The starting design is an 87-residue minibinder modelled against a nucleotidyltransferase from unclassified Elusimicrobiota.

Target sequence: MGNNKFFRPDFKTLCELLNRYKVRYLVFGAWAGIIYGLPRTTLDVDIIIDKTEENCQKLIESLSNIGAGIAKELTPNEILKTKVFMFADMIKVDIFTETYGVKNFNEVYKRSKEVNFEGIKIPVISYKDFLKTKNTDRPKDKEDLKILKKLKVKF

Starting binder sequence: MKYKPKDESWEFALNFKEALDDFDFEEYNAPPFTFKKSKSGGRIFRIDEEGFEKFVEKLEEKGLFEEVLNLLKNDFDKFLEYIKKLL

The binder sits on the target in two ways. Its third strand, through Arg43, Phe45 and Ile47, forms backbone hydrogen bonds with the target strand running from Lys83 to Ala88. Its first helix lays Trp10 and Leu14 against target Phe96, while binder Lys17 and Glu18 form salt bridges nearby.

All structures and binding effects described here are computed predictions, with no experimental measurements behind them. Each round makes substitutions in the template, the best design so far, and is judged against it.

## Round 1: K36Y and I47T

Together, K36Y and I47T are predicted to render the binder neither more nor less potent at binding the target. Binder Lys36 forms a salt bridge with target Glu78, whereas tyrosine rests against target Ile70 and hydrogen-bonds to target Glu73. Binder Thr47 keeps the strand pairing and trades isoleucine's nonpolar contacts for a hydrogen bond to the backbone of target Val84. These exchanges may balance out, and the template stays.

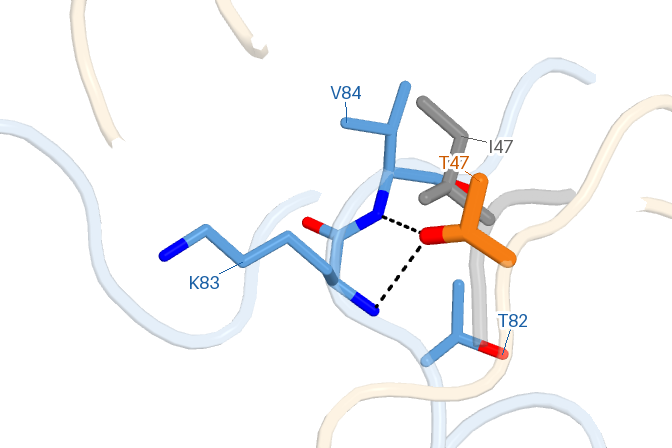
I47T beside target Thr82, Lys83 and Val84, with the old side chain gray, the new one orange and target residues blue. Here and below, any dashes link polar atoms that lie close in one sampled model; only those that persist from model to model count as bonds in the text.

## Round 2: W10K and I47N

All told, the W10K and I47N variant is predicted to bind much more weakly. It cannot be placed reliably on the target, so its contacts are unknown. In the template, binder Trp10 lies against target Lys83, Phe96 and Tyr100, among others. A lysine there might be repelled by target Lys83, while asparagine at binder position 47 is a poorer strand former than isoleucine. Neither is kept.

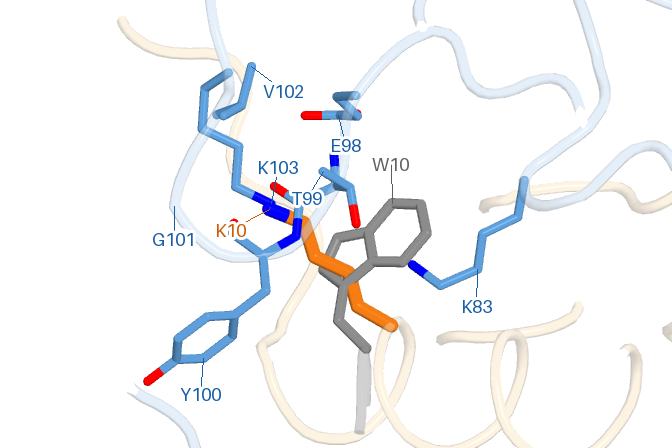
W10K laid onto the earlier design's pose, near target Lys83, Glu98, Thr99 and Tyr100.

## Round 3: I44R and I47T

For this binder, I44R with I47T is expected to hinder binding severely. Again no dependable complex emerges, and the template stands. Binder Ile44 normally covers a hydrophobic patch of target Ile70, Leu74 and Phe85, where burying a charge would be costly. Since I47T is tolerated in round 1, arginine is the likelier cause.

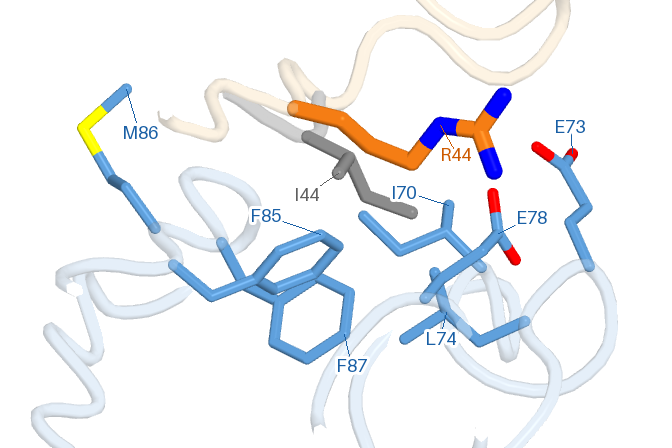
I44R with target Ile70, Leu74, Phe85 and Phe87.

## Round 4: S9K and D48E

Given S9K and D48E, the model would expect essentially unaltered binding. Before and after, binder position 9 only grazes target Lys83, and binder position 48 only brushes the region around target Lys81. Such peripheral side chains probably have little to gain or lose. The template is unchanged.

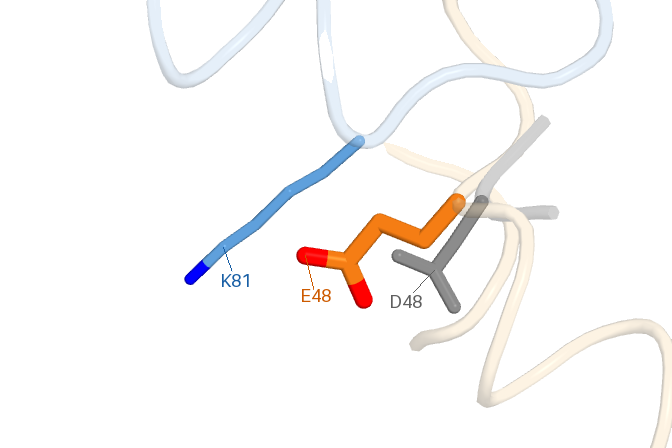
D48E next to target Lys81.

## Round 5: D7Q, E11I and R46F

Swap in D7Q, E11I and R46F and the design ends up a stronger predicted binder. Binder Gln7 gives up aspartate's hydrogen bond to target Tyr100 for one to the backbone of target Asp137. Binder Ile11 still contacts target Arg138 but removes a negative charge from beside that same Asp137. Binder Phe46 loses arginine's hydrogen bonds and leans on target Thr82 and Phe85. Less repulsion and more nonpolar contact plausibly help, though no substitution is isolated. All three enter the template.

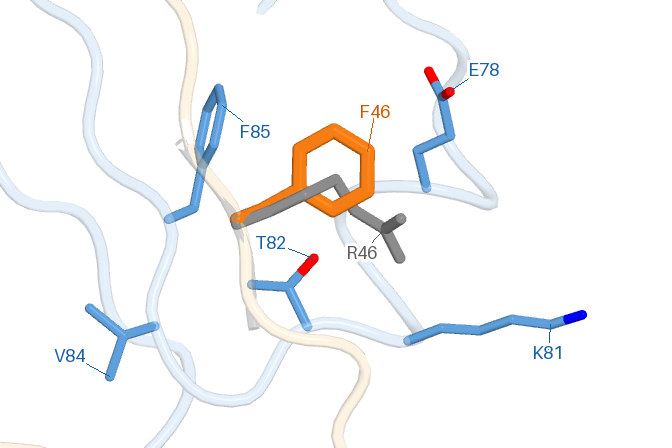
R46F among target Glu78, Thr82 and Phe85.

## Round 6: D21Y, R43K and F46S

The D21Y, R43K and F46S variant is about the same as the template in computed binding. Binder Tyr21 loses a salt bridge to target Lys92 but replaces repulsion from target Asp44 with a hydrogen bond. Binder Lys43 keeps the backbone bond to target Ala88. Binder Ser46 still reaches target Thr82 and Phe85, suggesting that a ring is not essential there. None is carried forward.

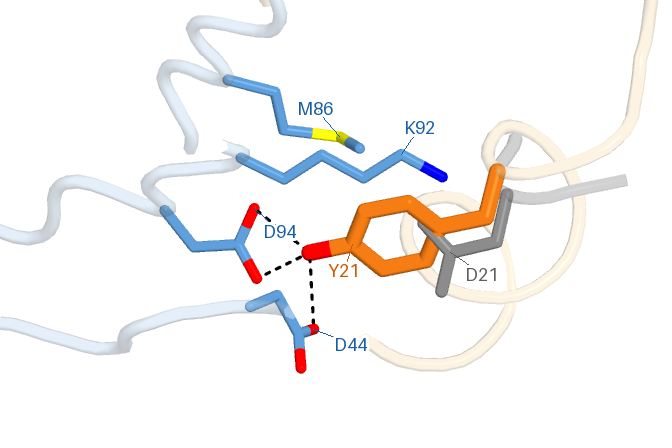
D21Y with target Asp44, Met86, Lys92 and Asp94.

## Round 7: K6E and D21G

K6E with D21G renders the binder less potent in modelled binding. Binder Glu6 turns repulsion from target Lys103 into a salt bridge, which looks favorable. Binder Gly21, however, loses the bridge to target Lys92 and, unlike tyrosine, offers nothing in return. That loss, or a more flexible loop, may outweigh the gain. The template is retained.

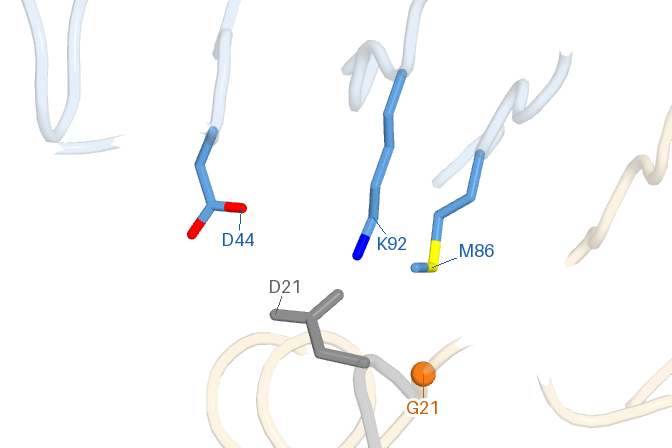
D21G near target Asp44, Met86 and Lys92.

## Round 8: L20A and R43K

All told, the L20A and R43K variant is expected to bind far more weakly. Its position on the target is too uncertain to interpret. R43K is tolerated in round 6, so suspicion falls on shortening binder Leu20, which rests against target Met86 in the starting design. Alanine may leave that hydrophobic side chain poorly covered. Both substitutions are dropped.

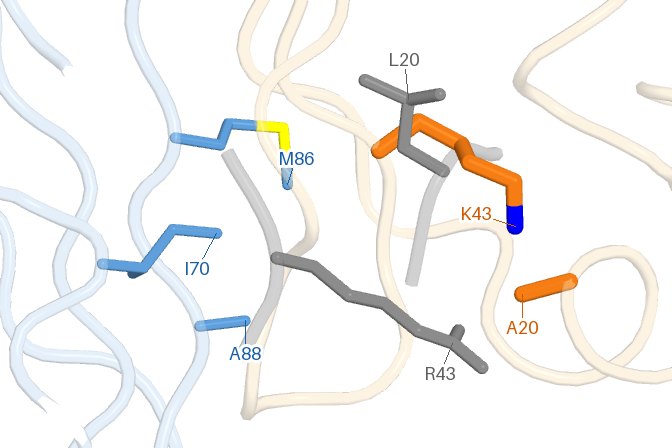
R43K and L20A laid onto the earlier design's pose, with target Ile70, Met86 and Ala88.

## Round 9: F45I and D48H

For this binder, F45I with D48H is predicted to help binding greatly. Binder Ile45 keeps phenylalanine's backbone bond and side-chain contact with target Met86, and binder His48 remains at the fringe. Elsewhere, binder Gln7 and Asn15 gain hydrogen bonds to target Tyr100 and Arg138, respectively. Beta-branched isoleucine may steady the strand, but the local contacts do not explain so large a gain. The variant becomes the template.

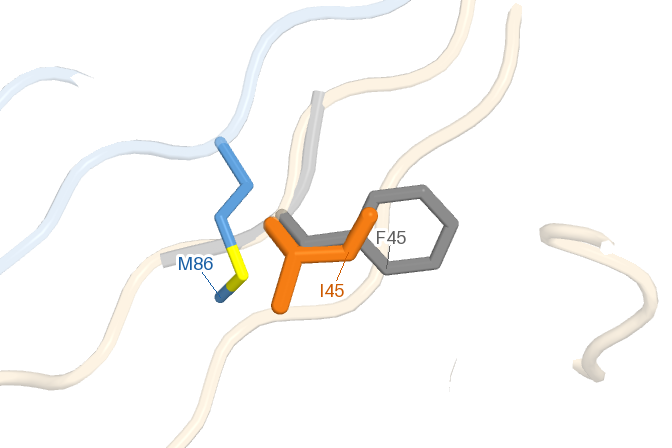
F45I against target Met86.

## Round 10: K4T and W10D

Given K4T and W10D, the model would expect improved binding. Binder Asp10 gives up tryptophan's contacts with target Phe28 and Phe96 but forms a salt bridge with target Lys83, despite lying near target Glu98. Binder Thr4 loses lysine's bridge to target Asp137, while binder Tyr3 now bonds to that residue's backbone and meets target Tyr100. The new charge pair and rearranged N-terminal contacts may more than repay the lost ring. Both substitutions join the template.

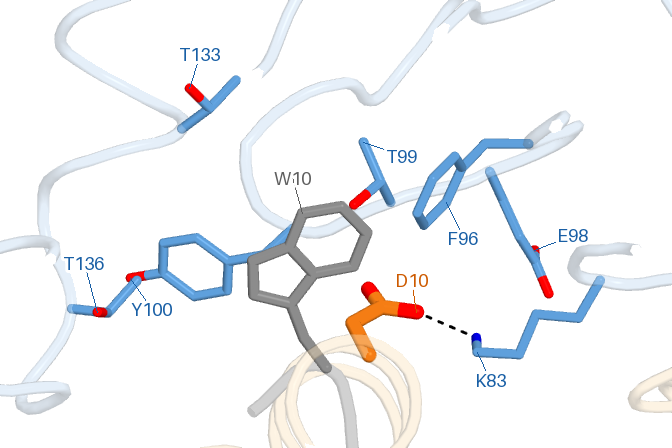
W10D among target Lys83, Phe96, Glu98, Thr99 and Tyr100.

## Round 11: S38R and I44M

Swap in S38R and I44M and the predicted result is a stronger binder. Binder Arg38 keeps serine's contact with target Ile70 and adds a salt bridge to target Glu73. Binder Met44 retains isoleucine's contacts with target Ile70, Leu74 and Phe87 and extends to target Glu73 and Phe85. A flexible, uncharged chain on the hydrophobic patch, with positive charge at its acidic rim, seems a good match. Both are carried forward.

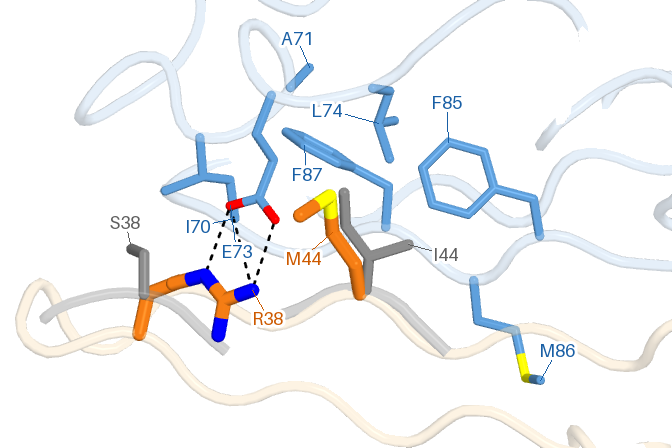
I44M and S38R with target Ile70, Glu73, Leu74, Phe85 and Phe87.

## Round 12: L14I and F46V

The L14I and F46V variant is a weaker predicted binder than the template. Binder Ile14 still touches target Phe96 and Arg138, but binder Val46 falls short of target Leu74, and salt bridges to target Glu78 and Lys92 disappear elsewhere. Serine is tolerated at binder position 46 in round 6, so lost bulk is a doubtful explanation on its own. Isoleucine's poorer fit to a helix may also matter. The template stays.

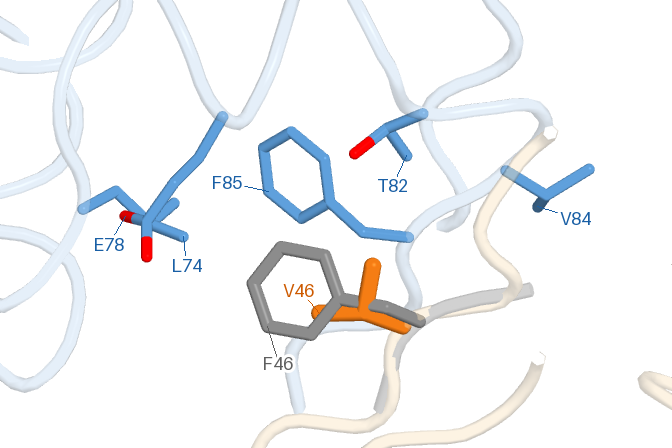
F46V beside target Leu74, Thr82 and Phe85.

## Round 13: K6L and E49R

K6L and E49R are computed to render the binder far less potent at binding. Binder Leu6 loses lysine's salt bridge to target Glu98. Binder Arg49 makes its own bridge to that residue and adds hydrogen bonds, but it puts positive charge beside target Lys51, formerly glutamate's partner. Binder Tyr3 also loses contacts. The broken charge pairs may cost more than the new bonds return, and neither substitution is kept.

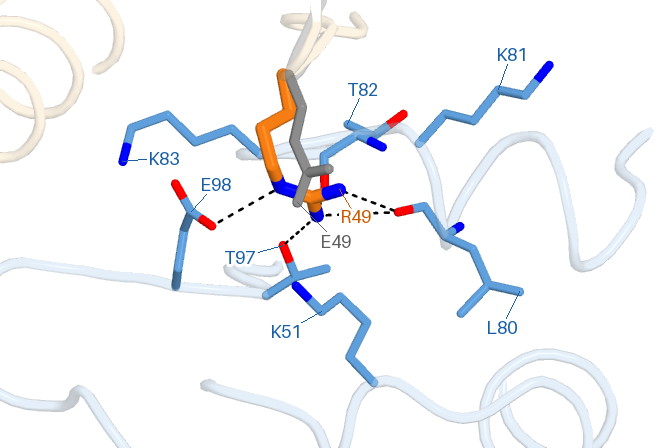
E49R among target Lys51, Lys81, Lys83, Thr97 and Glu98.

## Round 14: A13M and S40D

All told, the A13M and S40D variant is modelled as binding more weakly. Binder Ala13 sits against target Lys83, whereas methionine reaches target Val84 and Phe96. Binder Ile47 loses its side-chain contacts with target Lys83 and Val84, which suggests crowding. Binder Asp40 settles against target Ala68, which serine only skims, and could share responsibility. The template is unchanged.

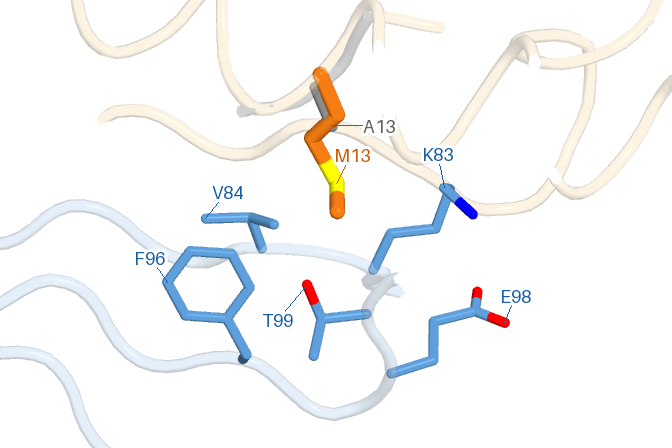
A13M near target Lys83, Val84 and Phe96.

## Round 15: D10Q and D22W

For this binder, D10Q with D22W is predicted to be roughly binding-neutral. Binder Gln10 exchanges the salt bridge to target Lys83 for a hydrogen bond to target Glu98, while binder Glu53 takes over the bridge. Binder Trp22 trades a charge pair with target Lys92 for contact across target Met86, Ala88 and Lys92. The trades appear to cancel, so the template stands.

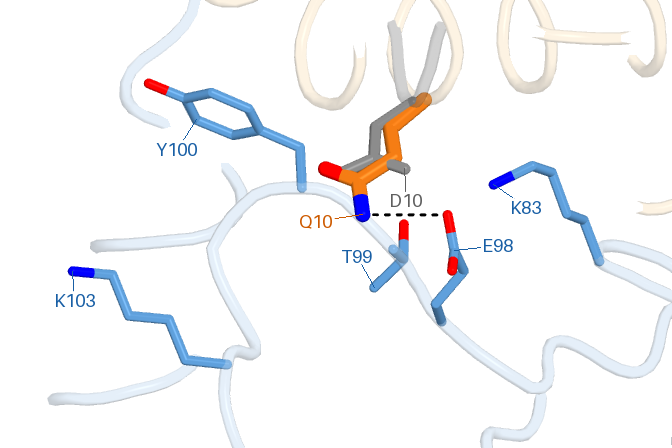
D10Q with target Lys83, Glu98, Thr99 and Tyr100.

## Round 16: F16P and S40F

Given F16P and S40F, the model would expect sharply diminished binding. Binder Pro16 loses phenylalanine's contact with target Met86, binder Phe40 finds no lasting partner, and the whole binder shifts on the target. Proline lacks the backbone hydrogen that a helix needs, so distortion of the first helix is a likely contributor. Neither substitution is adopted.

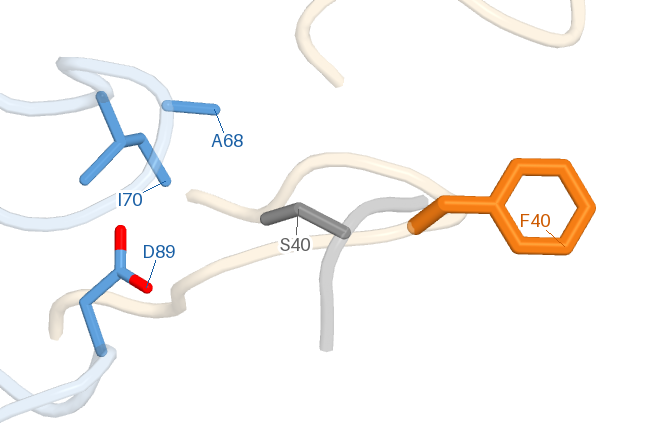
S40F near target Ala68, Ile70 and Asp89.

## The final design and its lessons

The best design is the template from round 11, carrying K4T, D7Q, W10D, E11I, S38R, I44M, F45I, R46F and D48H. It is predicted to bind far more strongly than the starting design, with a confidently modelled interface.

Final binder sequence: MKYTPKQESDIFALNFKEALDDFDFEEYNAPPFTFKKRKSGGRMIFIHEEGFEKFVEKLEEKGLFEEVLNLLKNDFDKFLEYIKKLL

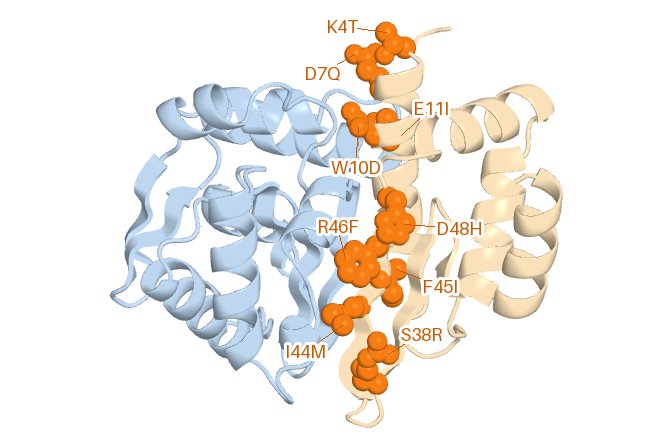
The whole final complex, with the target pale blue, the binder pale orange and side chains that differ from the start as orange spheres.

The predictions favor a binder strand that pairs with the target's Lys83 to Ala88 segment through positions 43, 45 and 47, with isoleucine serving well at the last two. Binder position 44 suits a nonpolar chain such as methionine over target Ile70, Leu74, Phe85 and Phe87. Phenylalanine fits beside it at 46, although serine is tolerated in one combination.

On the binder's helix, they favor nonpolar residues at 11, 14 and 16, facing target Arg138, Phe96 and Met86, and a small residue at 13. Position 10 can be acidic or neutral and polar. Complementary charges surround these contacts: binder Lys6 with target Glu98, binder Lys17 with target Asp46 and Asp94, binder Glu18 with target Arg138 and Lys140, binder Arg38 with target Glu73, and binder Glu49 with target Lys51.

Because the substitutions come in groups, the cautions are inferences. In the binder, the predictions argue against positive charge at 10, 44 or 49, replacing Lys6, trimming Leu20 to alanine, glycine at 21, bulk at 13 and proline within the contacting helix.